An arginine on a helix of the target, a head decoration protein from Oxalobacteraceae, is held by acidic side chains from both chains of the starting antibody Fv. All structures and binding effects described here are computed, not measured, and may be mistaken.

Target: MTDYTKAAARADASLRRKGGLVTLRRETQPDYDPGTGGPVPGTGGQADYIGTGVKLNYNQDDIDGTLIKQGDQQLLLSPLQRDGTKMPTPSTSDTVLIGAKAYTIADVINLEPTDVALLYTLQLRGV

Starting Fv: VH: EVQLEESGPELVRPGTSVKISCKASGYTSKFYEDGWVKQRPGHGFEWIGDIFPVIRLTTNNEKFRGKAILTADTSSSTAYMQLSSLTSEDSAVYFCARHVILDPGKIYWGQGTSVTVSS VL: DIVLTQAAFSNPVTLGASASISCRSSKSLVNYYGYILLYWYLQKPGQSPQLLIYQASDLASGAPDRFSGSGSGTDFTLRISRVEAEDVGVYYCAQDDGGSMTFGGGTKLEIK

In silico complex, binder last:
Amino acid sequence: MTDYTKAAARADASLRRKGGLVTLRRETQPDYDPGTGGPVPGTGGQADYIGTGVKLNYNQDDIDGTLIKQGDQQLLLSPLQRDGTKMPTPSTSDTVLIGAKAYTIADVINLEPTDVALLYTLQLRGV
Amino acid sequence: EVQLEESGPELVRPGTSVKISCKASGYTSKFYEDGWVKQRPGHGFEWIGDIFPVIRLTTNNEKFRGKAILTADTSSSTAYMQLSSLTSEDSAVYFCARHVILDPGKIYWGQGTSVTVSS
Amino acid sequence: DIVLTQAAFSNPVTLGASASISCRSSKSLVNYYGYILLYWYLQKPGQSPQLLIYQASDLASGAPDRFSGSGSGTDFTLRISRVEAEDVGVYYCAQDDGGSMTFGGGTKLEIK
């Protein structure tokens, strides 16, 4: 009855009508080499996952000053990258890049009826 | 099974506004988009826009910017389309259609609302 | 906007024969994800459209299995393996590639 991979594709199409390119940036710290006193070459790094998203403002009624603060923005992020592969589940340690601006992720809420994500909802906070 | 019931036919004068409703009944996921299309005899279908109420996302065909305003009342499972500044070019049958996001093979259509703009 | 082109009339067919209806897109519909958001509808006189095929080739819930969809890129085909009298009407293709949704002009199925 329900084919969640096809449903994810339908959700992606809906987001693309209003959305733009969004980069989810994930960083891993390099390992430490006590022999050199510095990083182990080839460990750590930066991965960019390029997808589609729509930024929305929170309703004024939703802003409470503790969980959702003035200036926070909601990002609706496609479950698919632009190359057709799965968008990795975002975490609060990731950075979101939209145009020239970078955002931290205060919270992530996934719509995943099964193991297939249909929509990611991110609470973004500027620096 | 979802059933969509649109409001009844409208006979209106040029320059006025009309608001068409589309009420859904039956069980459905809250993850749906309600779209609106215009059909005139011999002209096929034109997409007007859609609304995805749970995430507060609306999208309009640029050709209908300023003409059609889409809203929804999720508590009554009713979608609305308001057409403004009516002219004879707006005379058509208007359909609502519900796309069930979680089951993309299920698209439900209303019966159509005839709008006639006459002087 | 993506233009979908259909002939206004199908080649007439006899009952029980196969029919094919073509839809040509002005732009390739294959997206990054490998899915094609192309739909086929039947509209009978005085009725709303009935979904037959979604995502180019998948049979819609409640649609007879004698309908099938095929194609990719710019050329798409709806096939009816055994035409019945109830299949008379206008067949529309529609696409939704994440931009404006557009419809073909419709193809009227004629039976001889």
């Amino acid at each position: 009855m329900t084919d969640y991979t096809k449903a994810a594709a339908r959700a992606d199409a809906s987001l693309r009508r209003k959305g733009g390119l969004v980069t989810l940036r994930r960083e891993t710290q390099p390992d430490y080499d006590p022999g050199t006193g510095g990083p182990v070459p080839g460990t750590g790094g930066q991965a960019d996952y390029i997808g589609t998203g729509v930024k929305l403002n929170y309703n004024q009624d939703d802003i409470d000053g503790t969980l959702i603060k003035q200036g926070d923005q909601q990002l609706l992020l496609s479950p698919l990258q632009r190359d057709g592969t799965k968008m990795p589940t975002p975490s609060t340690s990731d950075t979101v890049l939209i145009g020239a601006k970078a955002y931290t992720i205060a919270d992530v809420i996934n719509l995943e009826p099964t193991d297939v994500a249909l929509l990611y909802t991110l609470q973004l906070r500027g620096v | 099974e979802v059933q969509l019931e649109e409001s009844g036919p409208e006979l209106v004068r040029p320059g006025t506004s009309v608001k068409i409703s589309c009420k859904a009944s039956g069980y459905t996921s809250k993850f749906y988009e309600d779209g609106w299309v215009k059909q005139r005899p011999g002209h096929g279908f034109e997409w007007i826009g859609d609304i995805f109420p749970v995430i507060r996302l609306t999208t309009n065909n640029e050709k209908f910017r300023g003409k059609a305003i889409l809203t929804a009342d999720t508590s009554s499972s009713t979608a609305y389309m308001q057409l403004s500044s009516l002219t004879s070019e707006d005379s058509a049958v208007y359909f609502c259609a519900r796309h069930v996001i979680l089951d993309p093979g299920k698209i439900y259509w209303g019966q159509g609302t005839s709008v006639t703009v006459s002087s | 906007d993506i233009v979908l082109t259909q002939a206004a009339f199908s080649n007439p067919v006899t009952l029980g024969a196969s029919a094919s209806i073509s839809c040509r897109s002005s732009k390739s519909l294959v997206n990054y994800y490998g899915y094609i958001l192309l739909y086929w509808y039947l509209q009978k006189p005085g009725q709303s459209p009935q979904l037959l095929i979604y995502q180019a080739s998948d049979l819609a819930s409640g649609a007879p299995d004698r309908f099938s969809g095929s194609g990719s890129g710019t050329d798409f085909t709806l096939r009816i393996s055994r035409v019945e009298a109830e299949d008379v009407g206008v067949y529309y293709c529609a696409q939704d590639d994440g931009g404006s949704m557009t419809f073909g002009g419709g193809t009227k199925l004629e039976i001889k």

Numbering is sequential along each chain. The arginine is target Arg17, which forms salt bridges with heavy-chain Glu33 and Asp50 and light-chain Asp96. Each mutant is built on, and compared with, the best design so far, called the reference.

Light-chain Tyr32→Trp + Tyr33→Met + Asp58→Tyr + Gly99→Ser: predicted binding deteriorates versus the reference. Methionine cannot reproduce the hydrogen bond from Tyr33 to target Asp12, nor tyrosine the salt bridge from Asp58 to target Lys6. The mutant cannot be placed reliably, so the cause remains open.

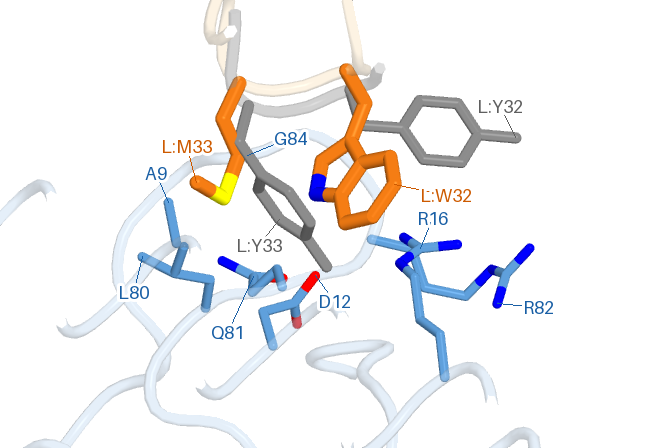
Light-chain Tyr33→Met and Tyr32→Trp near target Asp12, Gln81 and Arg82, with old side chains gray, new ones orange and target residues blue. Here and below, any dashes link polar atoms that lie close in one sampled model; the text follows the consensus of the predictions, so the two can differ.

The binder with heavy-chain Phe31→Trp + Pro104→Val should bind less avidly than the reference. Tryptophan keeps the contact with target Leu111, while valine trades target Ala7 for Arg10. Losing proline's rigidity may unsettle CDR-H3.

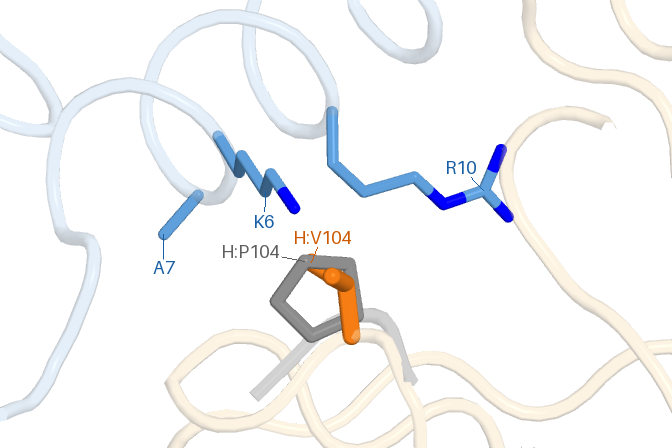
Heavy-chain Pro104→Val with target Lys6, Ala7 and Arg10.

The verdict on heavy-chain Arg56→Lys + light-chain Tyr32→Lys + Asp96→Ser + Gly99→Gln is reduced predicted binding. No dependable pose emerges. Asp96 had paired with target Arg10 and Arg17, and removing its charge while adding a lysine plausibly suits this basic surface poorly.

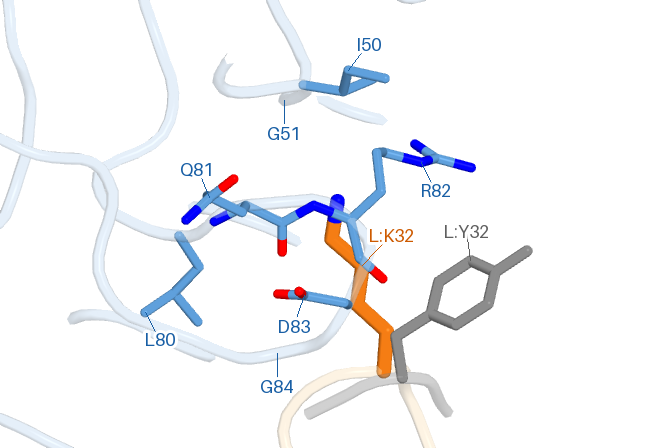
Light-chain Tyr32→Lys, overlaid on the earlier pose, near target Gln81, Arg82 and Asp83.

Heavy-chain Ile101→Ser + light-chain Gly98→Asp + Gly99→Arg: modelled binding falls below the reference. Ile101 had rested on target Ala11, and Gly98 had made a backbone hydrogen bond with target Arg17. Side chains on the glycines might disturb that approach, though the new arrangement is uncertain.

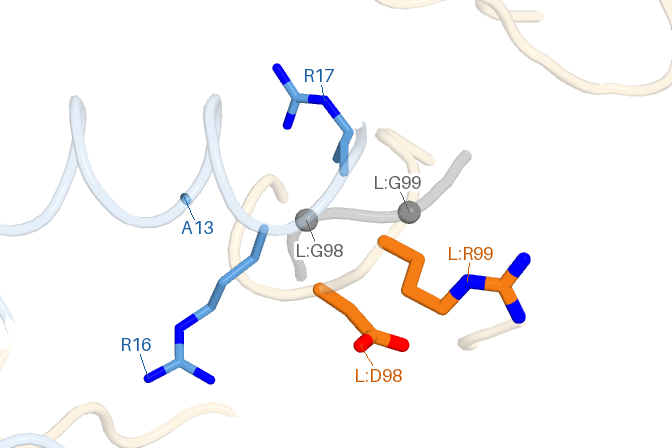
Light-chain Gly98→Asp and Gly99→Arg beside target Ala13, Arg16 and Arg17.

With heavy-chain Pro104→Trp + light-chain Tyr33→His + Tyr35→Pro, the binder is expected to bind less avidly. Pro104 and Tyr35 had lain against target Lys6, Ala7 and Ala9. A bulky indole or a new proline could spoil this fit, but no trustworthy model shows it.

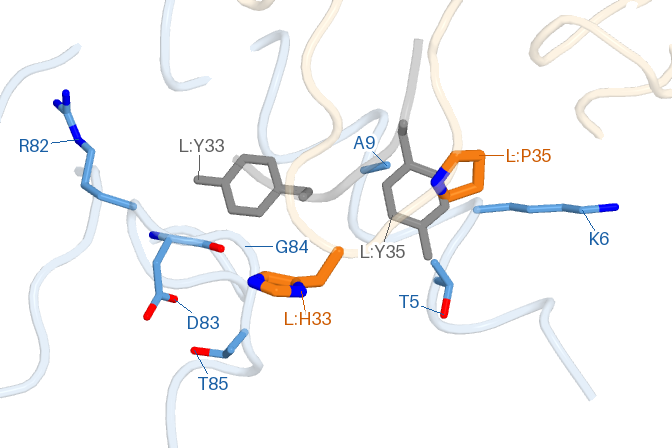
Light-chain Tyr33→His and Tyr35→Pro near target Lys6, Ala9 and Arg82.

For heavy-chain Leu102→Ser + Asp103→Gln + light-chain Tyr39→Ser + Gly99→Ala, the prediction is greatly reduced binding. Only Leu102 had a substantial contact, with target Leu118, which serine would cover poorly. The others may support loop shape; the mutant's position is unresolved.

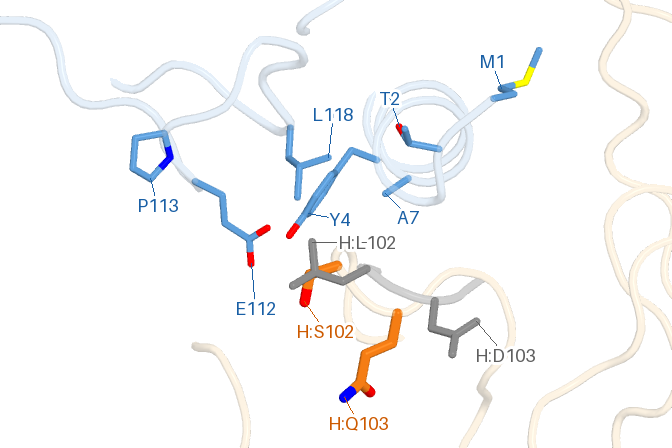
Heavy-chain Leu102→Ser and Asp103→Gln near target Thr2, Ala7 and Leu118.

Light-chain Tyr33→Ser + Met101→Tyr: predicted binding holds about steady, and the reference is retained. Serine exchanges the ring's broad packing and hydrogen bonds for a bond to the backbone of target Gly84, while Tyr101 only grazes target Arg17. Heavy-chain Glu33 and Asp50 gain salt bridges to target Lys18, perhaps compensating.

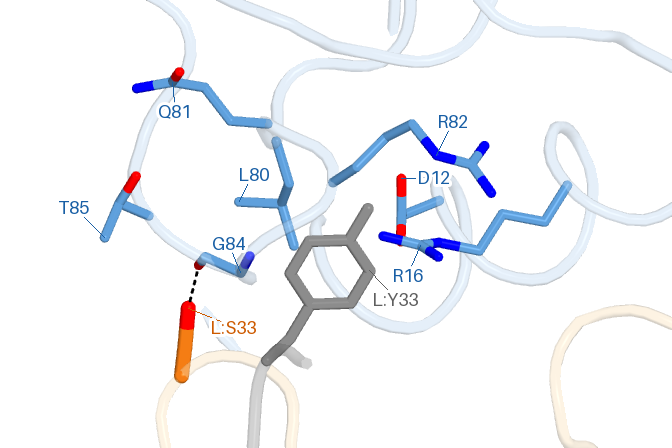
Light-chain Tyr33→Ser with target Asp12, Gln81 and Gly84.

The binder with heavy-chain Ile55→Phe + light-chain Asp58→Ser should bind more avidly, and it becomes the reference. Isoleucine packed against target Leu76; phenylalanine also reaches Leu56, Leu111 and Leu119. Ser58 replaces the salt bridge to target Lys6 with a hydrogen bond, and the bridges to target Lys18 appear again. Fuller burial of the leucine patch is the likely benefit, although neither replacement is tested alone.

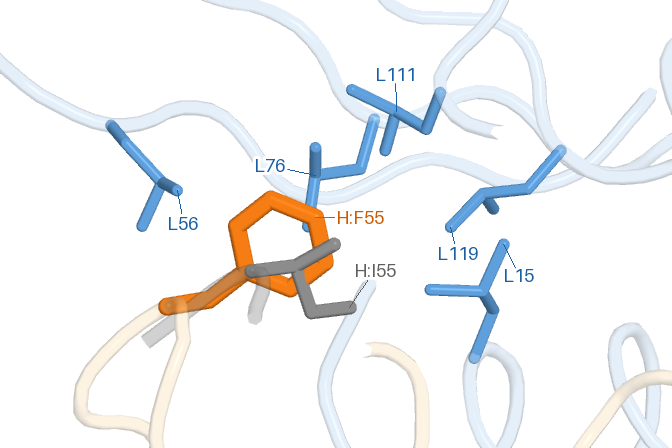
Heavy-chain Ile55→Phe among target Leu56, Leu76, Leu111 and Leu119.

The verdict on heavy-chain Phe31→Leu + Phe55→Leu + Leu102→Tyr + light-chain Gly98→Ser is reduced predicted binding. Leu31 preserves its predecessor's contacts, and Tyr102 adds hydrogen bonds to target Thr114 and the Val116 backbone. However, Leu55 no longer reaches target Leu56, and Ser98 withdraws from the helix, losses that may outweigh the gains.

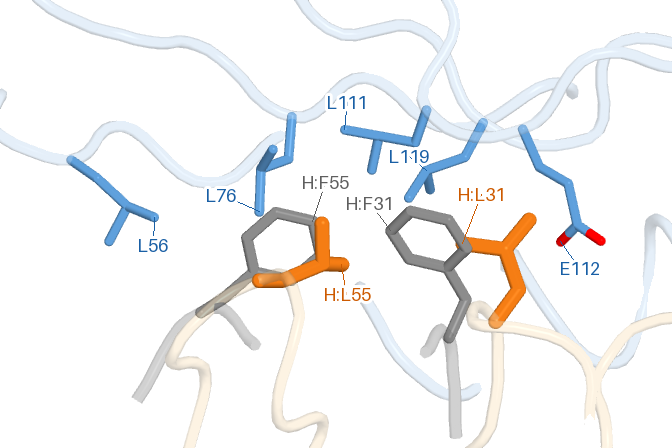
Heavy-chain Phe55→Leu and Phe31→Leu with target Leu56, Leu76, Leu111 and Glu112.

Heavy-chain Phe52→His + Phe55→Ile + His99→Val + light-chain Tyr32→Trp: computed binding deteriorates sharply. The ring covering the target leucines is removed, along with the histidine lying against target Arg10. Without a credible pose, their contributions cannot be separated.

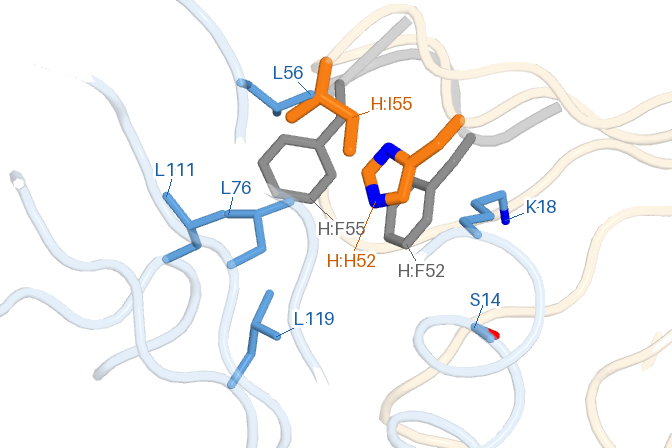
Heavy-chain Phe55→Ile and Phe52→His near target Ser14, Lys18, Leu56 and Leu76.

The binder carrying heavy-chain Phe55→Val + light-chain Gly99→Trp is predicted to bind far less avidly. Valine retains only target Leu56 from the patch, and tryptophan, like glycine, merely brushes target Arg17. A short side chain apparently cannot span the leucines, though Trp99 may carry its own cost.

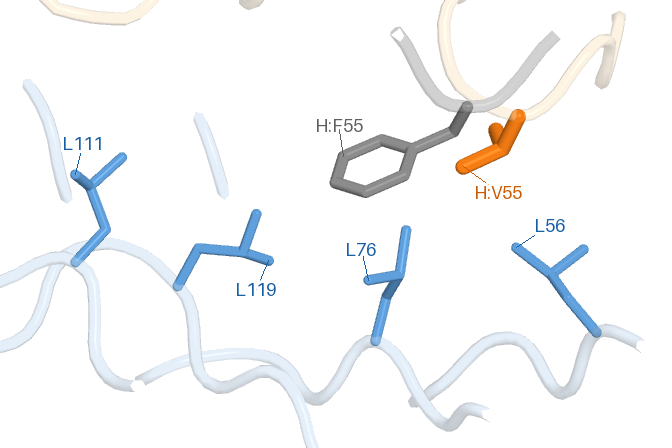
Heavy-chain Phe55→Val facing target Leu56, Leu76, Leu111 and Leu119.

For heavy-chain Asp50→Thr + Arg56→Tyr + light-chain Gly99→Asp, the expected result is greatly reduced binding. Neutral threonine cannot maintain the salt bridges to target Arg17 and Lys18, whereas the other positions were making only marginal contact. The lost charge is the natural suspect, but the complex cannot be modelled with confidence.

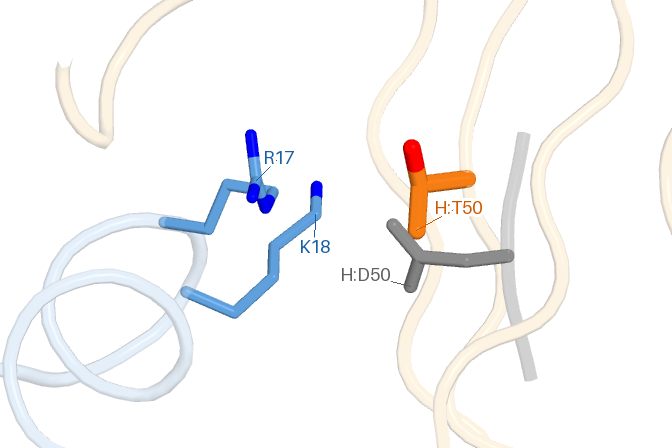
Heavy-chain Asp50→Thr beside target Arg17 and Lys18.

Heavy-chain Glu33→Asp + Ile101→Phe + light-chain Met101→Ile: predicted binding improves, and this mutant becomes the reference. The shorter acid keeps its salt bridges to target Arg10, Arg17 and Lys18 and its hydrogen bond to Ser14. Heavy-chain Phe101 extends the packing on target Arg10 and Ala11 to Ser14, while light-chain Ile101 meets target Arg17, where methionine had no lasting contact. Together they seem to enclose the helix more closely without sacrificing charge pairing.

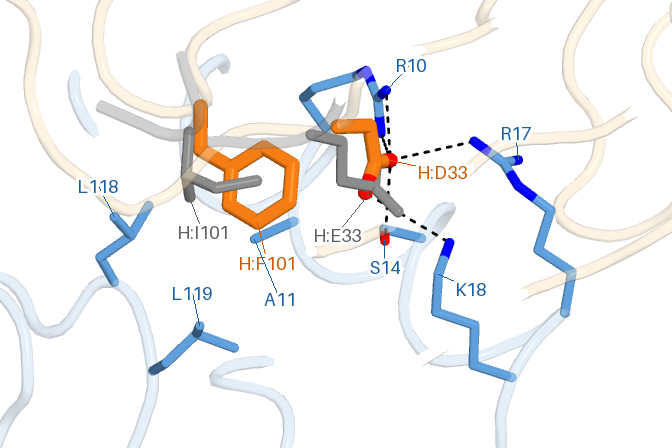
Heavy-chain Glu33→Asp and Ile101→Phe along target Arg10, Ala11, Ser14, Arg17 and Lys18.

With light-chain Tyr32→Arg + Tyr35→Glu, the binder should bind much less avidly than the reference. Arg32 gains a salt bridge to target Asp12 but approaches the like charge of target Arg16, against which tyrosine had packed. Glu35 largely gives up the packing on target Thr5 and Lys6. Repulsion and lost packing could both contribute.

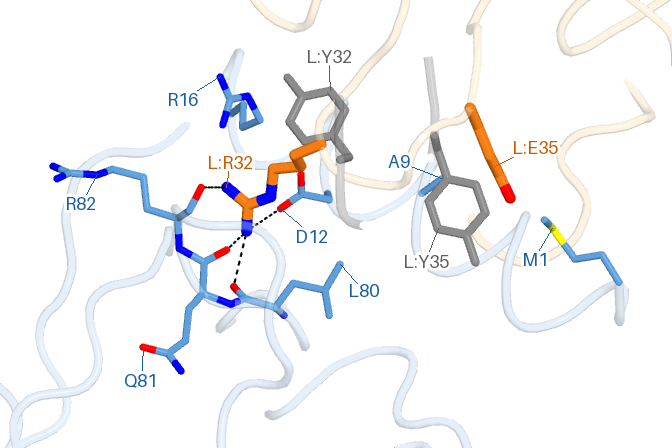
Light-chain Tyr32→Arg and Tyr35→Glu near target Ala9, Asp12, Arg16 and Arg82.

The verdict on heavy-chain Phe31→Ile + Val54→Tyr + Leu57→Ile + light-chain Tyr32→Arg is improved predicted binding, making this the new reference. Ile31 exchanges target Leu118 for Glu112 and Leu119 while keeping Leu111. Tyr54 reaches target Leu111, which valine did not, and Ile57 adds target Leu56. Heavy-chain Lys30 gains hydrogen bonds to target Leu111 and Glu112. Arg32 now has no persistent contact, suggesting that the benefit comes from the heavy chain and that the arginine is tolerated when clear of the target.

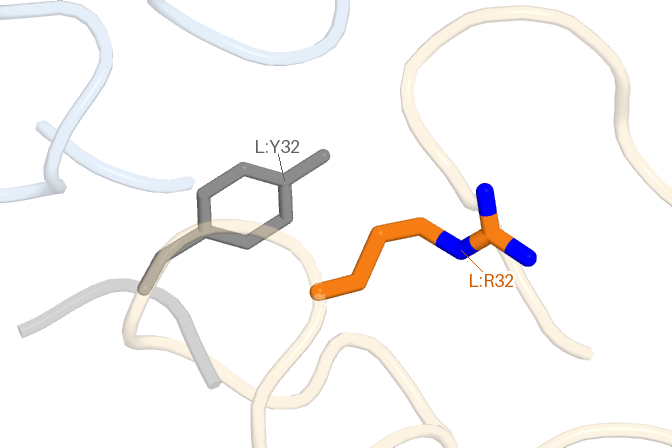
Light-chain Tyr32→Arg, with the old binder overlaid on the new pose and no target residue close enough to draw.

Heavy-chain Thr58→Ile + Phe101→Leu + Leu102→Arg: modelled binding drops steeply. Ile58 makes no stable contact, and Leu101 loses target Ser14 and Leu119. Arg102 forms a salt bridge with target Glu112 but abandons Thr2, Val116 and Leu118, while heavy-chain Asp33 loses target Arg17. The new charge pair appears to be poor compensation.

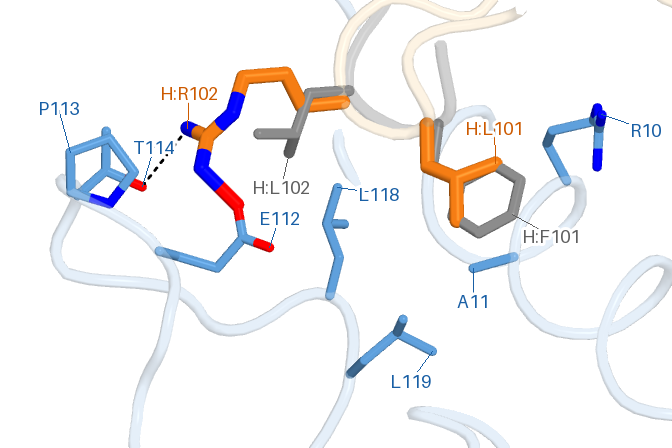
Heavy-chain Leu102→Arg and Phe101→Leu near target Arg10, Glu112, Leu118 and Leu119.

The binder with heavy-chain Lys30→His + Leu102→Phe + light-chain Tyr35→Val is expected to bind less avidly. Histidine forfeits the hydrogen bonds to target Leu111 and Glu112. Phe102 shifts toward those residues, leaving target Thr2 and Val116, and the bridge from heavy-chain Asp33 to target Arg17 disappears. Val35 adds target Thr5 and Lys6, but extra packing seemingly cannot offset these losses.

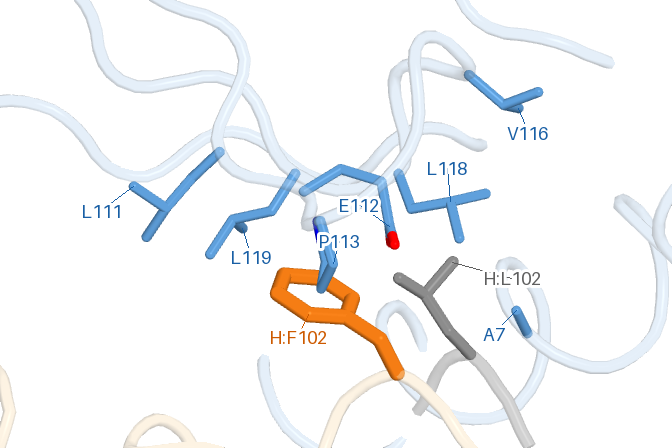
Heavy-chain Leu102→Phe with target Leu111, Glu112, Val116, Leu118 and Leu119.

The best design overall is therefore the standing reference, which has a confidently modelled interface and is predicted to bind far better than the starting Fv. It carries heavy-chain Phe31→Ile + Glu33→Asp + Val54→Tyr + Ile55→Phe + Leu57→Ile + Ile101→Phe and light-chain Tyr32→Arg + Asp58→Ser + Met101→Ile.

Final Fv: VH: EVQLEESGPELVRPGTSVKISCKASGYTSKIYDDGWVKQRPGHGFEWIGDIFPYFRITTNNEKFRGKAILTADTSSSTAYMQLSSLTSEDSAVYFCARHVFLDPGKIYWGQGTSVTVSS VL: DIVLTQAAFSNPVTLGASASISCRSSKSLVNRYGYILLYWYLQKPGQSPQLLIYQASSLASGAPDRFSGSGSGTDFTLRISRVEAEDVGVYYCAQDDGGSITFGGGTKLEIK

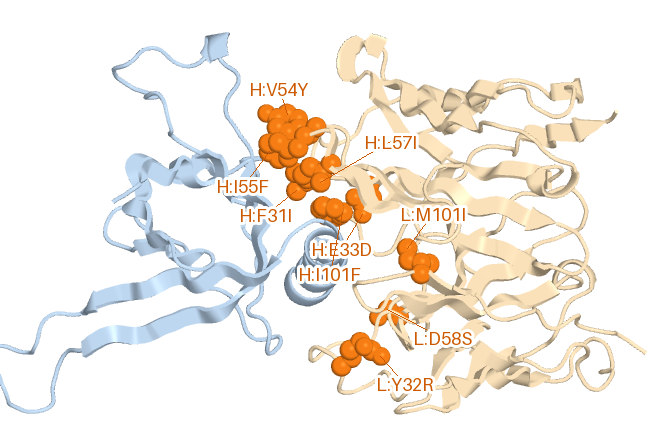
The whole final complex, with the target pale blue, the binder pale orange and side chains that differ from the start as orange spheres.

The predictions favor a binder that serves both the target's basic helix and its neighboring leucine patch. Target Arg10, Arg17 and Lys18 call for acids at heavy-chain positions 33 and 50 and light-chain position 96, flanked by packing from heavy-chain His99 and Phe101 and light-chain Ile101. Target Leu56, Leu76, Leu111 and Leu119 call for broad nonpolar cover, centered on heavy-chain Phe55 and extended by Ile31, Phe52, Tyr54 and Ile57. At the edge, heavy-chain Lys30 supplies hydrogen bonds and Leu102 fits against target Val116 and Leu118.

Because replacements came in groups, these preferences remain inferences. The models argue against shrinking heavy-chain Phe55, neutralizing the central acids, replacing heavy-chain Pro104 or light-chain Gly98 and Gly99, placing positive charge beside target Arg16, and trading established packing for a peripheral salt bridge.